The starting design is a 68-residue minibinder, four strands followed by one long helix, modelled against a Cas12f1-like TNB domain-containing protein from Methanomicrobiales.

Target: MIRFHPSTSLTTRWIGVDLNTTGHVAVAADPKSGKVMKLGKNIHCVHSHSIKNCTKLYKEGKLWKLKKAKTRERKKFKSALHAICRQIVSFAEALGTGIKFERLFSPRYSHRKDHSGPFVFSFENDSFFSLQRQVERRALERGIPVIYVNPEYTSKRCSRCGHFGRRTKKHFECPHCGFVAHADVNAAFNIATTTVRNALPDFRTEIAADAPRLSKKNLRRIAQGSNEPGPSSPIMAFASHPVCENLLAVLQ

Starting design: MEILVEIKFKLGDHEYEIELAKHDNIYSIEVKTPDGGRKSIFETDDREEAIELFLLILFVLKKAIKEQ

Predicted starting complex, target first:
């Protein structure tokens, strides 16, 4: 393997966050410390109750009450996502890590909510996409990078040895190395260790041309980690990397 | 040469591009300057290293813009 600079090898630490439609909405895991955080228990139950109430109001033709019930559910759900987002970012901040998520497949249809029926929104894709955007925004404010990895095999792969195991509901078992774990915890560890080789960004990124004019002084301050969260953080690894100086030198 | 990812931004009155490119199994991060020139700021045969570094550059740019 060819290296063009003695310090080009990034030594970065990442938590992995698995998003689930059952049990806990999110499971965050740090492979280095072995720490795990499970978030959003019982959000499914609250959502199911709201659906039943909205269905009743719809059948009774109580359209004003239905509109109010949909609004209350949206507000409660946003509040729950805010809490989960804060805890994910705080977890990464305390550990000095970046955050890895699986890249979501978001069909255009899943972004179109049925506004005429008793249902407020799709719990799965709409809530996960919203949560990821909230985490991105909050993490950005705190100098915590967020990246997205290919979801392929993260639920099937053993996080200890890499061989395929068996998943039965929330139980994961690896016949190769004997690892036994909660399935969502195993997935979160896999996400944390999934390399960017399979995570090529599925987006063309364009910084808005009408944004306030970027200052070279401010860019230098941020690029060199003046407000760093910790010594092992990805931004601190970037700040000490020669590419940082090369970039700043090219940008007059 | 194959361009894998690109970022466009303004610094002062000038528009810049940063690109992740691949050529003969070498990954490079290249900056297209306002004068039409192109400079390589990092090269490696490690795809994972190049992508991770490019994403960190994107992160730094986003943060710098937000904090103005």
């Amino acid at each position: 393997m060819i290296r063009f600079h003695p310090s080009t090898s990034l030594t970065t630490r990442w938590i992995g966050v698995d998003l689930n439609t059952t049990g806990h909405v999110a499971v965050a895991a740090d492979p280095k410390s072995g720490k795990v955080m499970k978030l959003g228990k019982n959000i499914h139950c609250v959502h199911s109750h709201s659906i039943k109430n909205c269905t009743k109001l719809y059948k009774e033709g109580k359209l004003w009450k239905l509109k109010k019930a949909k609004t209350r559910e949206r507000k409660k759900f946003k509040s729950a996502l805010h809490a989960i987002c804060r805890q994910i970012v705080s977890f990464a901040e305390a550990l000095g890590t970046g955050i890895k998520f699986e890249r979501l497949f978001s069909p255009r249809y899943s972004h179109r909510k049925d506004h005429s029926g008793p249902f407020v929104f799709s719990f799965e894709n709409d809530s996960f996409f919203s949560l990821q955007r909230q985490v991105e925004r909050r993490a950005l404010e705190r100098g915590i990078p967020v990246i997205y990895v290919n979801p392929e095999y993260t639920s099937k792969r053993c996080s200890r040895c890499g061989h395929f195991g068996r998943r039965t509901k929330k139980h994961f078992e690896c016949p190769h190395c004997g690892f036994v774990a909660h399935a969502d915890v195993n997935a979160a560890f896999n996400i944390a260790t999934t390399t960017v080789r399979n995570a090529l960004p599925d987006f063309r990124t364009e910084i808005a041309a009408d944004a306030p004019r970027l200052s070279k002084k401010n860019l230098r301050r941020i690029a060199q980690g003046s407000n760093e969260p910790g010594p092992s953080s990805p931004i601190m690894a970037f700040a000490s990397h020669p590419v940082c100086e090369n970039l700043l030198a090219v940008l007059q | 040469m194959e361009i894998l990812v690109e970022i466009k931004f303004k610094l002062g009155d000038h528009e810049y591009e940063i690109e992740l490119a691949k050529h003969d199994n070498i990954y490079s991060i290249e900056v297209k300057t306002p004068d039409g020139g192109r400079k390589s700021i990092f090269e490696t045969d490690d795809r994972e290293e190049a992508i991770e570094l490019f994403l960190l550059i994107l992160f730094v740019l986003k943060k710098a813009i937000k904090e103005q």

The binder's helix lays Leu53, Leu56, Ile57, Phe59 and Val60 along a largely nonpolar surface that includes the target's Pro145, Ile235 and Phe238. From the strands, Phe9 and Leu11 meet target Leu214 and Leu251, while Ile41 rests on the target's C-terminal helix. All structures and binding outcomes here are computed, not measured. Each variant is built on the incumbent, the best design so far, and compared with it.

The pair L11F and L56F is likely to be detrimental to binding. The binder's Leu11 sits against target residues 214 to 216 and Leu251, and its Leu56 against Pro145, Pro234 and Phe238. Rigid rings may crowd either site, but the variant cannot be placed reliably, and neither replacement can be singled out.

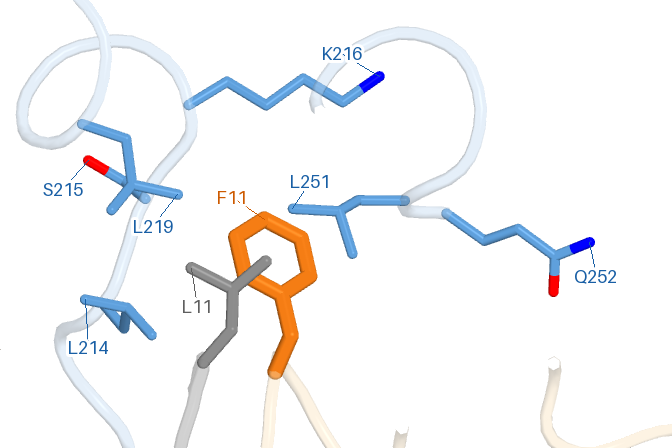
L11F near target Leu214, Lys216 and Leu251, with the old side chain gray, the new one orange and target residues blue. These views use one predicted model apiece and draw its polar contacts as dashes; the discussion ignores those that don't recur across predictions.

In this binder, K8L with L61M reduces predicted binding. Lys8 only grazes the target's Ile207, whereas Leu61 lies against the target's Leu219. The replacements remove a charge and exchange a branched side chain for a flexible one, but without a dependable model the cause stays open.

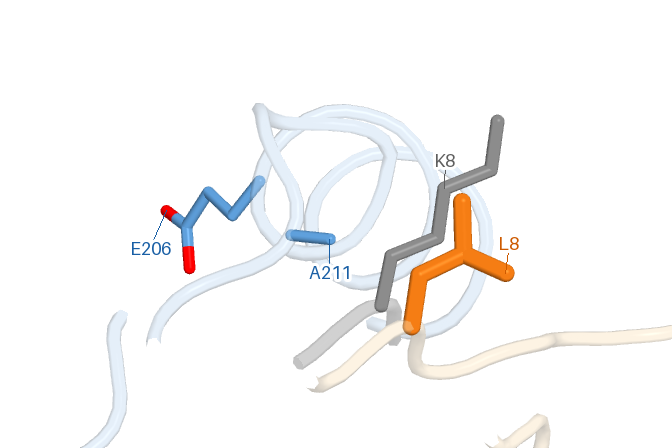
K8L near target Glu206 and Ala211.

Predicted binding with E6D, F42Q, E48D and I57R worsens sharply, and no clear arrangement emerges. In the incumbent, Phe42 covers target His241 and Val243, and Ile57 meets target Phe238 and Leu247. Putting polar or charged groups on these surfaces is a plausible cost. The shortened acids may also contribute: Glu6 only brushes target Arg204, but Glu48 hydrogen-bonds to target Thr195.

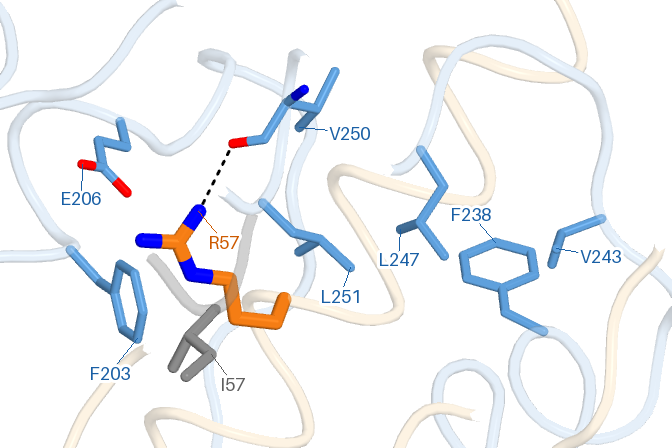
I57R near target Phe238, Val243 and Leu247.

With E43Y and A64V, the modelled association seems to deteriorate. The binder's Glu43 has no stable partner, but its Ala64 nestles against target Leu219 and Ile222, with a backbone hydrogen bond to Asn218. Valine may be too bulky there, although the variant's placement is uncertain and the tyrosine could equally be responsible.

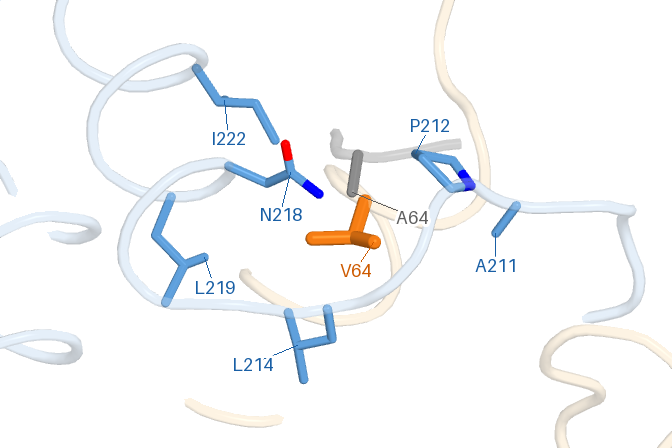
A64V near target Asn218, Leu219 and Ile222.

Together, I41F and E67G are likely to weaken binding. The binder's Ile41 fits against target Val243, Asn246 and Leu247, where a ring may sit poorly. Glycine removes Glu67's salt bridge to target Arg221 and tends to loosen a helix. No trustworthy model is available to distinguish these explanations.

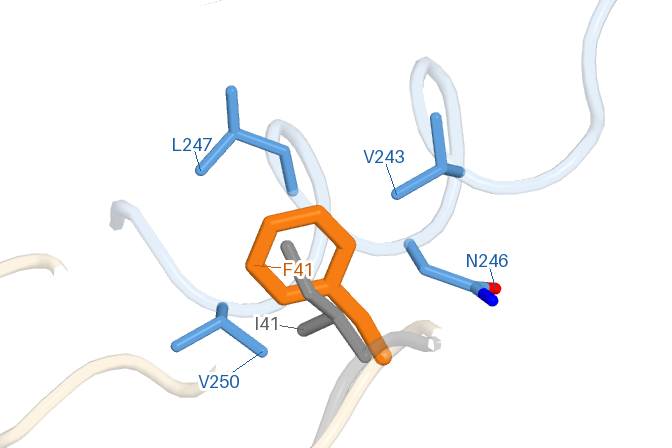
I41F, overlaid on the earlier design's pose, near target Val243, Asn246 and Leu247.

The replacements L53Q and K66R reduce predicted binding and leave the binder's position unresolved. Leu53 touches the target's Leu10, His241 and Val243, a mostly nonpolar setting that would probably compensate an amide poorly. The change at Lys66, beside target Leu140, keeps its charge but cannot be ruled out.

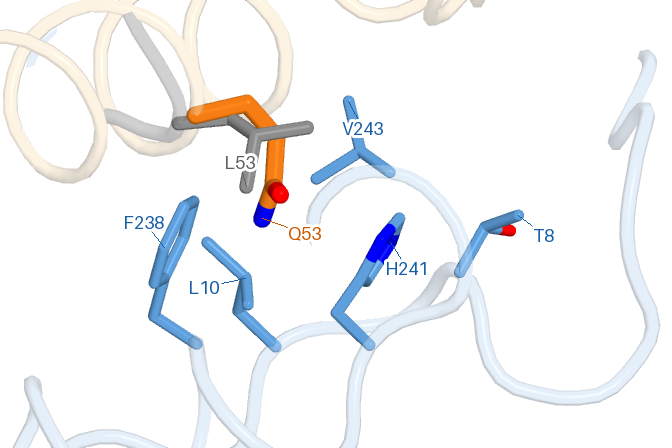
L53Q, overlaid on the earlier design's pose, near target Leu10, His241 and Val243.

Predicted binding with E43Q and D45R improves, and this variant becomes the incumbent. Where Glu43 had no lasting contact, Gln43 lies against target Ile2 and Phe4, perhaps because a neutral amide is easier to accommodate beside nonpolar groups. Position 45 stays clear of the target, so any contribution is probably indirect. The binder's Leu61 also gains target Ile207, and its Gln68 gains Asn218.

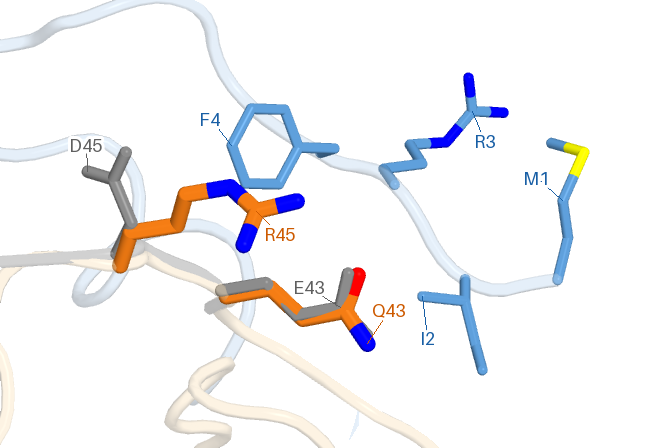
E43Q and D45R with target residues Met1 to Phe4.

With Q43E, K62R, A64S and K66R, the modelled association seems to weaken. Restoring Glu43 forfeits target Ile2 and Phe4, while Ser64 keeps the backbone bond to target Asn218 but loses Ile222. Both arginines form salt bridges with target Glu136, giving up the lysines' contacts with Leu140 and Lys66's bridge to Glu141. The new charge pairs apparently do not repay the combined losses.

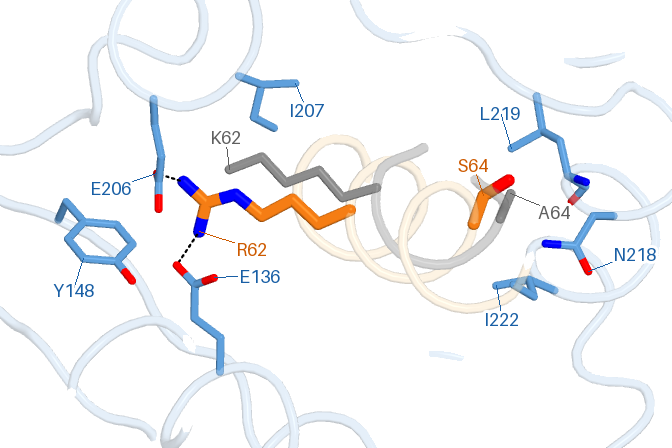
A64S and K62R with target Glu136, Ile207, Asn218, Leu219 and Ile222.

The combination of I7V and R47L is likely to be highly beneficial for binding, and both are carried forward. Val7 keeps isoleucine's contact with target Ile207, and the neighboring Lys8 gains backbone hydrogen bonds to target Thr205 and Ile207. Leu47 settles against target Arg197, which Arg47 only skims in the previous incumbent. Closer strand pairing and relief of like-charge repulsion could each explain the gain.

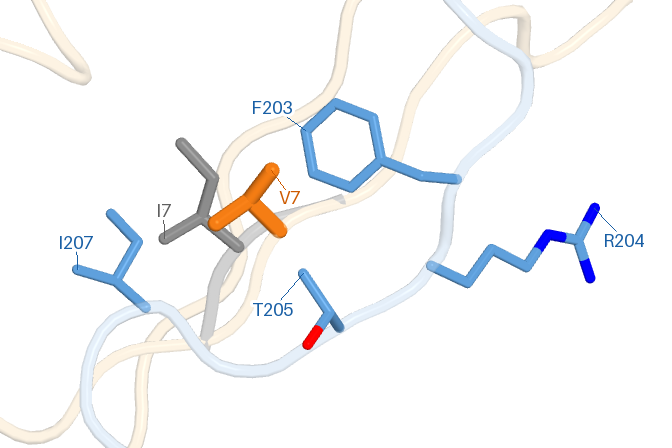
I7V near target Phe203, Thr205 and Ile207.

In this binder, V7K with K62R lowers predicted binding. Lys7 trades the nonpolar contact with target Ile207 for a salt bridge to Glu206, and the binder's Lys8 loses its backbone bonds. Arg62 reaches target Thr205 and Ile207, hydrogen-bonding to the former's backbone, where Lys62 has only glancing contacts. The added polar interactions seem a poor exchange for the disturbed strand.

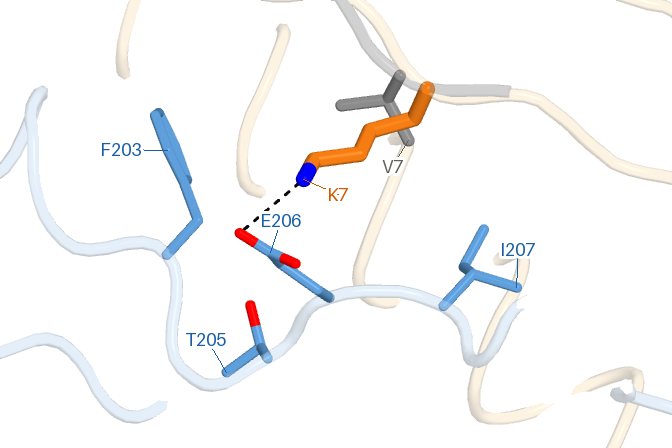
V7K near target Glu206 and Ile207.

Predicted binding with H14Q, Q43Y, E48W and L56I worsens greatly, and the binder has no convincing placement. Tryptophan cannot reproduce the acidic group with which Glu48 bonds to target Thr195. Isoleucine branches closer to the backbone than Leu56 and may fit target Pro145 and Phe238 less well. His14 and Gln43 have little or no target contact in the incumbent, though that does not clear their replacements.

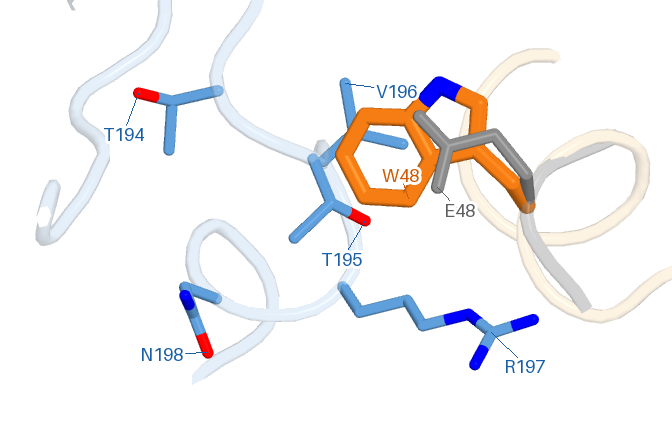
E48W, overlaid on the earlier design's pose, near target Thr195, Val196 and Arg197.

With V5D, G12D, E48D and L56M, the modelled association seems to improve, giving a new incumbent. Asp5 forms a salt bridge with target Arg204, where Val5 touched Leu200. Asp12 keeps glycine's backbone bond to target Leu214 and adds one to the backbone of Lys216. Asp48 retains target Thr195 and bridges to Arg197. Met56 adds target Leu10 and Pro234 to leucine's Pro145 and Phe238, suggesting that a flexible chain fills this site well. The binder's backbone pairing shifts, with Lys8 releasing target Thr205 and Ile207 and Lys10 bonding to Pro212. The credit belongs to the set as a whole.

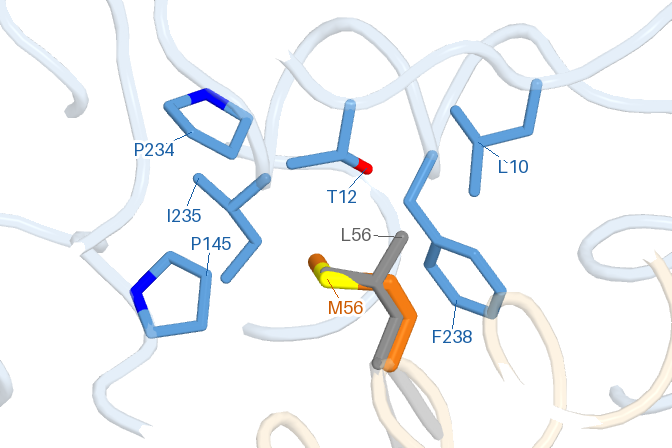
L56M near target Leu10, Pro145, Pro234 and Phe238.

The pair I41H and D48E is likely to be severely detrimental to binding. His41 touches target Asn246 and Val250 but loses Ile41's contacts with Ile2, Val243 and Leu247, along with the backbone bond to Asn246. Glu48 keeps target Thr195 but drops the bridge to Arg197. Since earlier incumbents carry Glu48, the polar ring at 41 is the stronger suspect, though it is not tested alone.

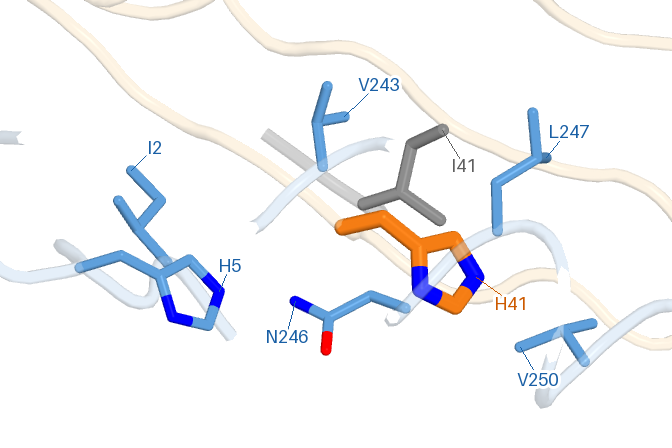
I41H near target Val243, Asn246, Leu247 and Val250.

In this binder, E6I, E49V, L55M and E67D leave predicted binding about the same, and the incumbent stands. Position 6 loses a faint contact with target Arg204, and Val49 firms up one with target Ser9. Met55 keeps target Ile147 but not Phe203, while Asp67 exchanges the bridge to target Arg221 for contact with Ile222. These positions may be tolerant, or their effects may cancel.

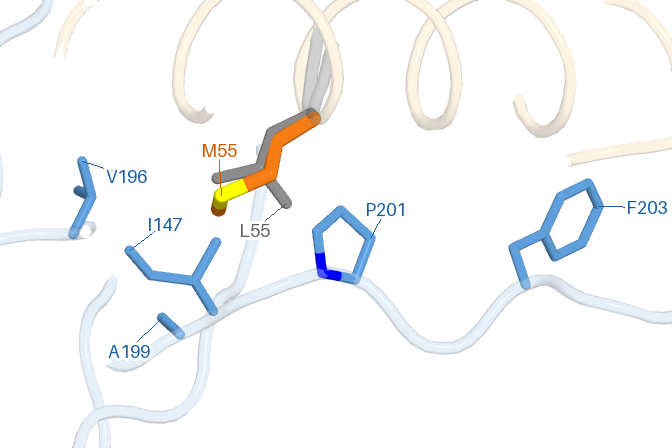
L55M near target Ile147 and Phe203.

Predicted binding with E6D, D12E, E52R and F54W falls steeply. The binder's Glu52 hydrogen-bonds to both the side chain and backbone of target Thr12, and Arg52, a donor in place of an acceptor, keeps neither bond. Trp54 hardly reaches target Phe203, which Phe54 contacts well. Glu12 loses the backbone bonds to target Leu214 and Lys216, while Asp6 has no steady partner. Several of these losses probably add up.

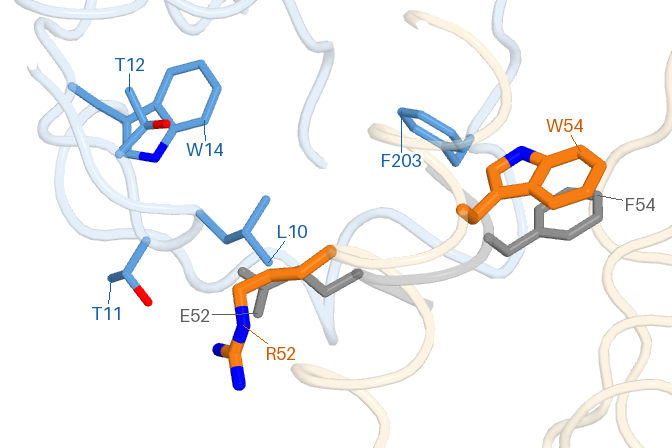
E52R and F54W with target Leu10, Thr11, Thr12 and Phe203.

The best design overall carries V5D, I7V, G12D, E43Q, D45R, R47L, E48D and L56M. It is predicted to bind far better than the starting design, and its interface is modelled with confidence.

Final design: MEILDEVKFKLDDHEYEIELAKHDNIYSIEVKTPDGGRKSIFQTRDLDEAIELFLMILFVLKKAIKEQ

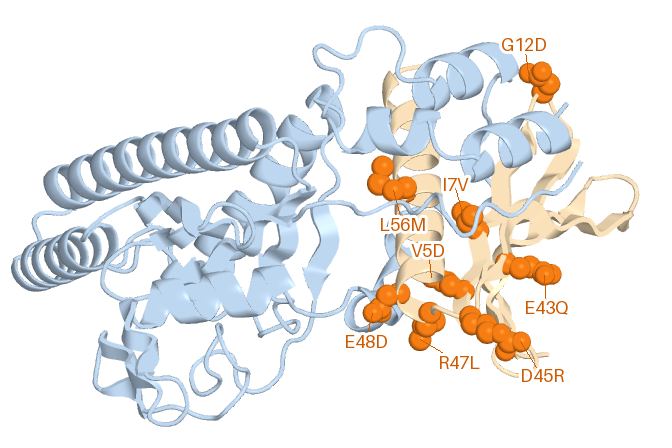
The final complex, with the target pale blue, the binder pale orange and side chains that differ from the start as orange spheres.

For this target, the predictions favor a nonpolar helix face, with binder Leu53, Met56, Ile57, Phe59 and Val60 covering the surface around target Pro145 and Phe238. Phe54 against target Phe203 and a small Ala64 beside target Ile222 extend that face. On the strands, they favor aliphatic side chains at 7, 11 and 41, facing target Ile207, Leu214 and Leu247 respectively, and backbone pairing with target Pro212 and Leu214.

Around this core, the favored designs place binder Asp5 by target Arg204, Asp12 by Lys216, Asp48 by Thr195 and Arg197, and Glu52 by Thr12, with uncharged residues at binder positions 43 and 47, specifically glutamine and leucine. The predictions argue against rings at binder positions 11, 41 and 56, polar or charged groups at 7, 42, 53 and 57, and arginine at 52, 62 and 66. A new salt bridge does not by itself signal better predicted binding. Because every variant combines replacements, these preferences remain inferences about individual positions.